# A nanobody against PqqD

The target was coenzyme PQQ biosynthesis protein PqqD, from the Terrabacteria group.

Target sequence: MGINFAMRVSVPEDVLIRELDGESVILNLKSERYFGLDEVGTRMWEVLSTSETIADAYQTLLSEYDVVPEQLQSDLDNLLEQLIQNGLINVSN

Starting nanobody, numbered sequentially along the chain: QVQLVESGGGLVQAEGSLRLSCLVSGDISRMGPMGWYRQAPGKQREFVARIYRNGNTKYADSVRGRFTISKDNSKKTLYLQMGSLQPEDTAVYYCRLYGRSGYWGQGTQVTVSS

Computed backbone of the complex, before any changes:
Amino acid sequence: MGINFAMRVSVPEDVLIRELDGESVILNLKSERYFGLDEVGTRMWEVLSTSETIADAYQTLLSEYDVVPEQLQSDLDNLLEQLIQNGLINVSN
Amino acid sequence: QVQLVESGGGLVQAEGSLRLSCLVSGDISRMGPMGWYRQAPGKQREFVARIYRNGNTKYADSVRGRFTISKDNSKKTLYLQMGSLQPEDTAVYYCRLYGRSGYWGQGTQVTVSS
Repeated sequence: MGINFAMRVSVPEDVLIRELDGESVILNLKSERYFGLDEVGTRMWEVLSTSETIADAYQTLLSEYDVVPEQLQSDLDNLLEQLIQNGLINVSN
Repeated sequence: QVQLVESGGGLVQAEGSLRLSCLVSGDISRMGPMGWYRQAPGKQREFVARIYRNGNTKYADSVRGRFTISKDNSKKTLYLQMGSLQPEDTAVYYCRLYGRSGYWGQGTQVTVSS
């Protein structure tokens, strides 16, 4: 289930994100699918989308939250898998 | 195990300033993200500001540039410095500690008169 954390992320051009009160809705304009993120998920998205690699995002989030490293890795894996499956994020080398 | 107690609210005239405090019963230096929320009558509770464990901050657009969140580990206290207050800032302000279940304070009333 692991994603290679050396990979980079990018947001597809057809994806719109709207944040309200620290939570977000991500909408794929082409498929009309949308996905809700709670406050932690929203922060994970923000850090992913502004970091050079997933590994960089992981390190930032590890320093921002009081979280066990293995739990953060699992949470990132799960979030990325869901975002990729819904066409809301791209990963590449 | 963690208790959050807000103070510093009150009545202030528009364009005035207030500093809210949130006294934490635990070790604030080892805690995860902490923040401030507010709820005006008839409205949903809304995010105001957050400070992360490493010191990074985030602000709601409506308060950016006017409010400053900070913490003082030696005093076990989270602060919200509120400047350029407007009547729309009138609300009960809540301190929050993020976590699996999260913790909330009981709130402190801020009232901004025109």

All structures and outcomes here came from computed predictions, with no affinity measured.

## CDR1 and CDR2 near target residues 63–66

The first mutant, P33I with R53G, was strongly disfavored by the calculation. Binder P33 in CDR1 had rested against target Y65. Binder R53 in CDR2 had made a backbone-to-backbone hydrogen bond with target E64 and lain against E64 and D66. The mutant could not be placed reliably, perhaps because glycine removed that packing and loosened the loop, or because isoleucine fitted poorly.

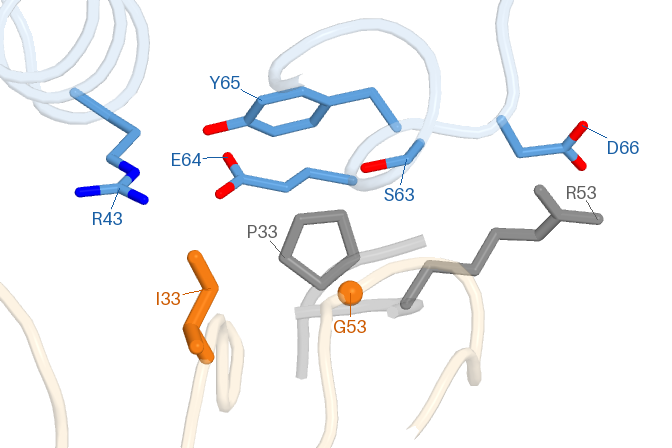
R53G and P33I near target E64, Y65 and D66, with old side chains gray, new ones orange and target residues blue. The close-ups each come from a single predicted structure, whose polar contacts are dashed; the text follows the consensus of the predictions, so the two can differ.

With R50K and Y52G, both in CDR2, computed binding went down sharply. Binder R50 had formed a salt bridge with target E39, and the ring of binder Y52 had sat against target R43, E64 and Y65. Lysine kept the charge but lacked arginine's broad hydrogen-bonding tip, while glycine left nothing in place of the ring. No dependable complex emerged.

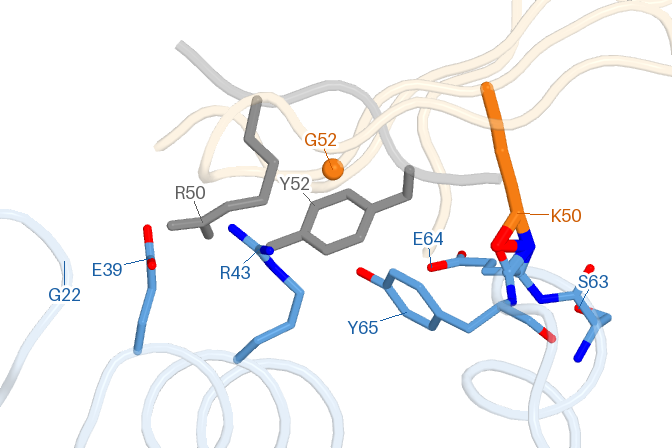
Y52G and R50K near target E39, R43, E64 and Y65.

Y52R together with N54Y was computed to be highly unfavorable, and the binding mode became uncertain. Binder N54 had hydrogen-bonded to target S63, including through the backbone, and nestled against S63 and E64. Tyrosine may have been too bulky there, and arginine at 52 would have brought a positive charge beside target R43.

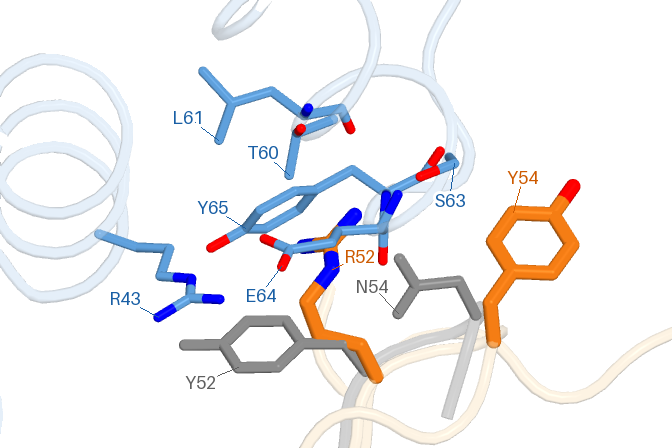
N54Y and Y52R, laid onto the parent's pose, near target R43, S63, E64 and Y65.

## The contacts around target E39 and Y65

The calculation disfavored P33S with Y98V. Serine at binder position 33 only grazed target Y65, whereas valine at 98 in CDR3 still lay against target E39, as the tyrosine had. Proline's nonpolar ring suits an aromatic neighbor, so the weakened Y65 contact was a plausible cause, though the changes were not separated.

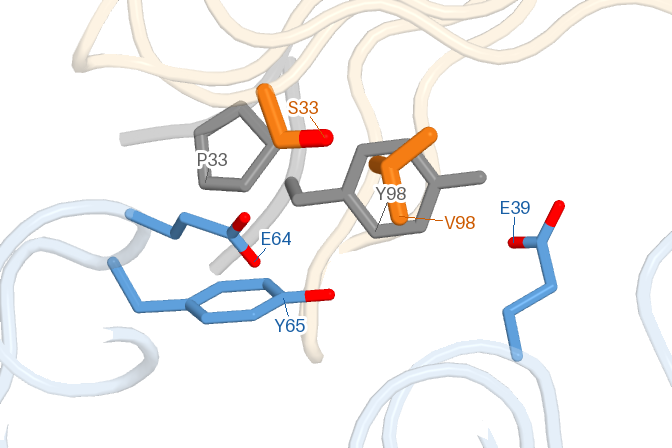
P33S and Y98V near target E39 and Y65.

Pairing R50Y with N54S brought a steep fall in computed binding and left no trustworthy pose. Neutral tyrosine could not replace the salt bridge from binder R50 to target E39. Serine at 54 could still form hydrogen bonds, but may have been too short to reproduce asparagine's fit against target S63 and E64.

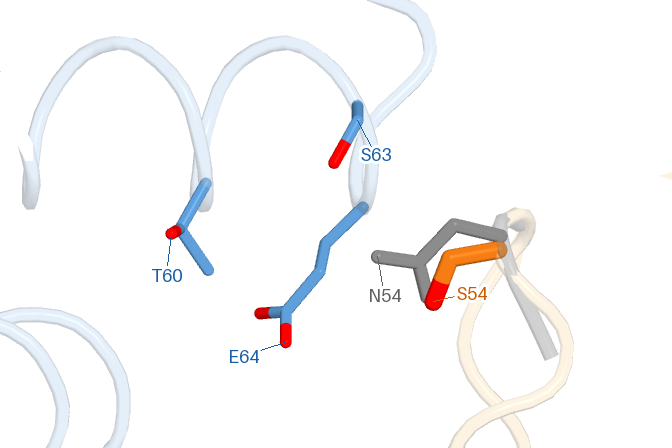
N54S, laid onto the parent's pose, near target T60, S63 and E64.

The mutant carrying Y52S and N56Y was heavily disfavored by the calculation. In the parent sequence, both binder residues had met target E64, Y52 by packing and CDR2 residue N56 by a hydrogen bond. Shrinking one and enlarging the other probably spoiled the fit around that glutamate, although the model was too uncertain to show how.

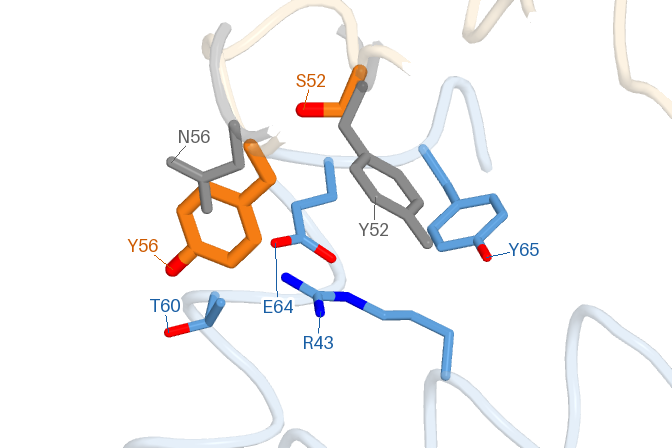
N56Y and Y52S, laid onto the parent's pose, near target R43, E64 and Y65.

For P33L with Y98G, computed binding went down. Leucine at binder position 33 leaned on target E39 instead of Y65, and glycine at 98 hardly reached E39. As with P33S and Y98V, the complex held together, but without the close fit of proline against the target's tyrosine.

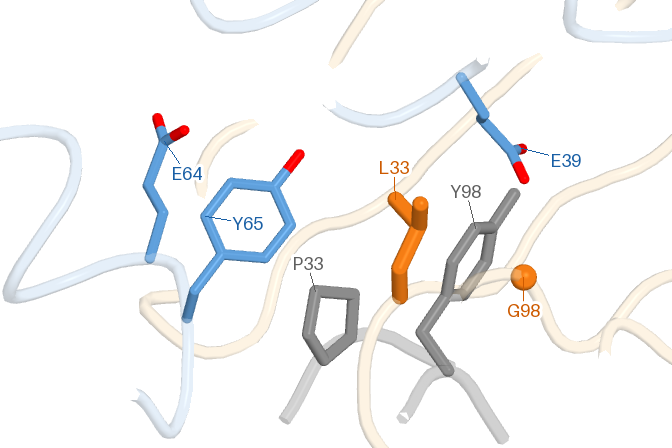
P33L and Y98G near target E39 and Y65.

G32V and R50E were computed to be very unfavorable together. Binder G32 in CDR1 had only skimmed target D66, though valine could have strained a loop shaped around glycine. Charge offered a more direct explanation for the lack of a settled pose: glutamate at 50 would have repelled target E39, which arginine had attracted.

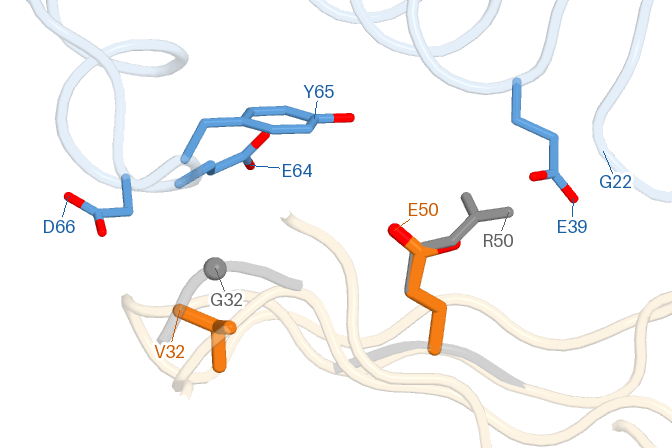
R50E and G32V, laid onto the parent's pose, near target E39 and D66.

## Binder positions 32, 33 and 52–54

Combining P33Y with R53S lowered computed binding greatly, and the nanobody found no reliable placement. Tyrosine would have needed far more room beside target Y65 than binder P33 had. Serine at 53 retained the backbone atoms that had bonded to target E64, but gave up arginine's reach and positive charge near target D66.

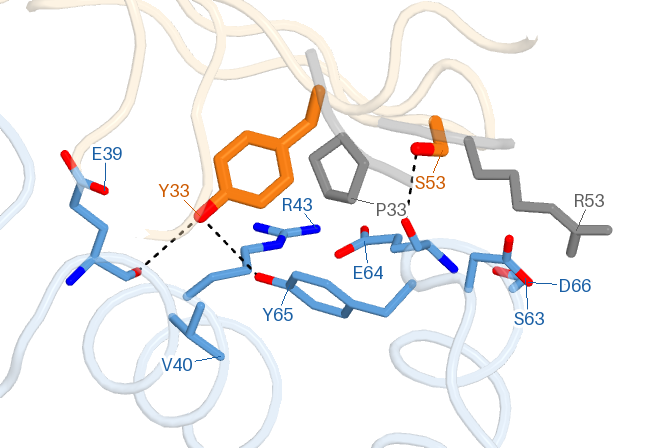
R53S and P33Y near target E64, Y65 and D66.

The calculation weighed heavily against P33L with Y52D. Aspartate replaced the binder's broad ring with a short, negative side chain next to target E64, and no credible pose remained. P33L had appeared earlier in a complex that survived, which suggested that Y52D contributed to the larger loss.

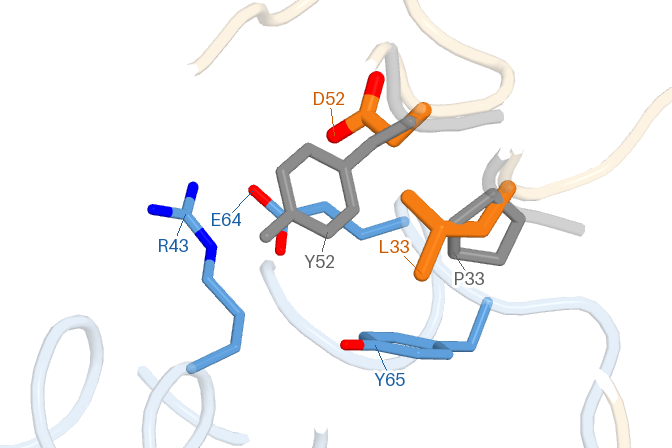
Y52D and P33L, laid onto the parent's pose, near target R43, E64 and Y65.

P33S with Y52M also sent computed binding far down, leaving the arrangement unresolved. Methionine was sizable and nonpolar, but lacked the flat face that binder Y52 had presented to target R43, E64 and Y65. Because P33S had previously been compatible with a defined pose, the result hinted that greasiness alone was insufficient at 52.

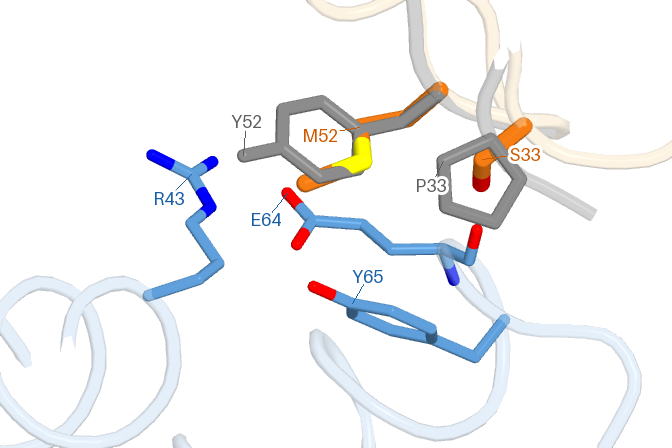
Y52M and P33S, laid onto the parent's pose, near target R43, E64 and Y65.

G32A plus N54L was strongly disfavored by the calculation. Leucine resembled binder N54 in size, but its side chain could not hydrogen-bond to target S63. Glycine and asparagine also adopt backbone angles that other residues resist, so either change might have distorted its loop. The uncertain model could not distinguish these explanations.

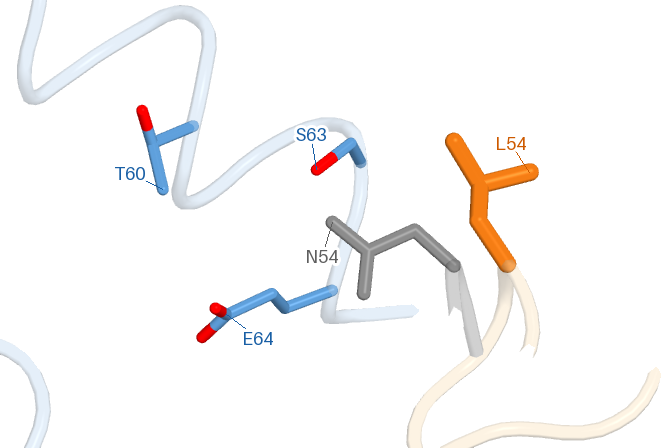
N54L near target T60, S63 and E64.

## The CDR loops around target D66

G99N with G102S was favored by the calculation, and this mutant became the parent sequence. Neither CDR3 glycine had been in steady contact with the target. Afterward, binder N99 just brushed target D66, and binder S102 still had no lasting partner. So little contact did not explain the gain; replacing the glycines may have steadied the loop.

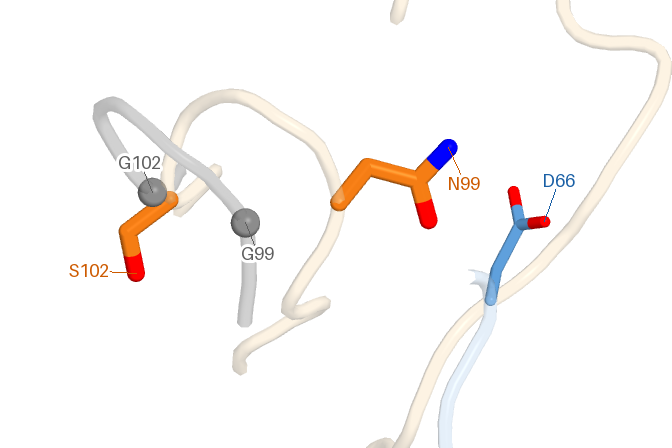
G99N and G102S, shown with target D66.

On this background, P33F with R53S was computed to be far less favorable. Binder P33 had still rested on target Y65, and binder R53 now lay along target E64, Y65 and D66. As with P33Y and R53S, a bulky ring at 33 and a short side chain at 53 gave no dependable complex, perhaps through crowding at one site and lost contact at the other.

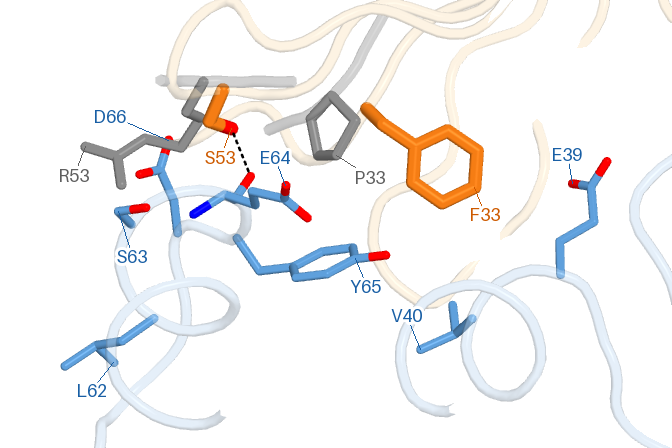
R53S and P33F near target E64, Y65 and D66.

Computed binding went up with R30K and Y98L, and both changes entered the parent sequence. Binder K30 in CDR1 only grazed target D66, as arginine had. Binder L98 was marginal to target E39, as Y98 had been in the preceding parent. Nearby, binder R53 stopped packing against target Y65, but now hydrogen-bonded to its backbone and formed a salt bridge with D66. That rearrangement may have helped, though neither change could be credited alone.

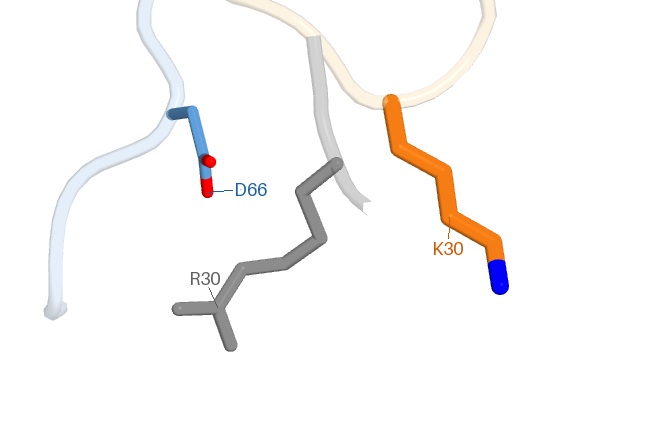
R30K, shown with target D66.

Y52L with R53A produced a large drop in computed binding and no reliable pose. Leucine lacked the binder ring that had met target R43, E64 and Y65, and alanine could not make the salt bridge to target D66. The parent sequence was kept.

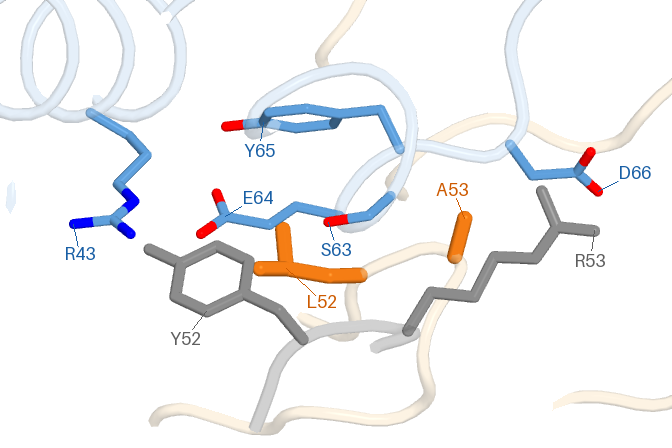
R53A and Y52L near target R43, E64, Y65 and D66.

## What the interface asks of a binder

The best design carried R30K, Y98L, G99N and G102S. Its computed binding was far above that of the starting nanobody, with moderate confidence in the modelled interface.

Final sequence: QVQLVESGGGLVQAEGSLRLSCLVSGDISKMGPMGWYRQAPGKQREFVARIYRNGNTKYADSVRGRFTISKDNSKKTLYLQMGSLQPEDTAVYYCRLLNRSSYWGQGTQVTVSS

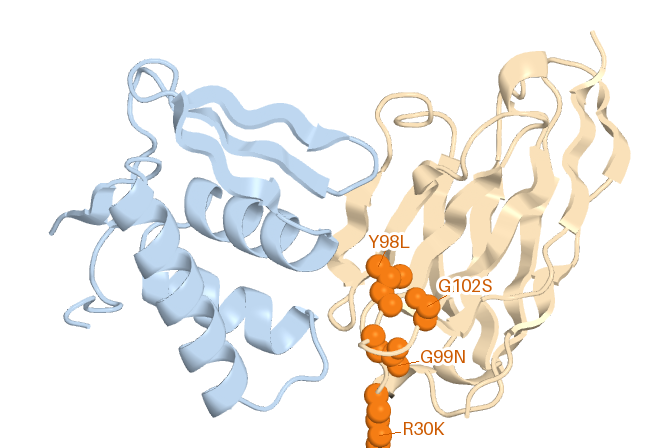
The whole final complex, with the target pale blue, the binder pale orange and side chains that differ from the start as orange spheres.

The predictions favor meeting this acidic surface with positive side chains and hydrogen-bond donors. In the final model, binder R50 and R96 formed salt bridges with target E39, which also accepted a hydrogen bond from binder Y37. Binder R53 paired with target D66, and binder K58 with target E19 and E46. Binder F47 lay against target D21, although the binder's own E46 placed a like charge close by. Of these binder positions, only 50 and 53 were varied.

The predictions also favor keeping the original shapes against target R43 and residues 63–65: proline at binder position 33, tyrosine at 52, and small polar amides at 54 and 56, with the CDR2 backbone bonded to target S63 and E64. They argue against acids at binder positions 50 or 52, shortening R53, or adding bulk at 33, 54 or 56. Every mutant held paired changes, so these single-position preferences remain inferences. The computed gains came from the margins, at binder positions 30, 98, 99 and 102, with the central residues left intact.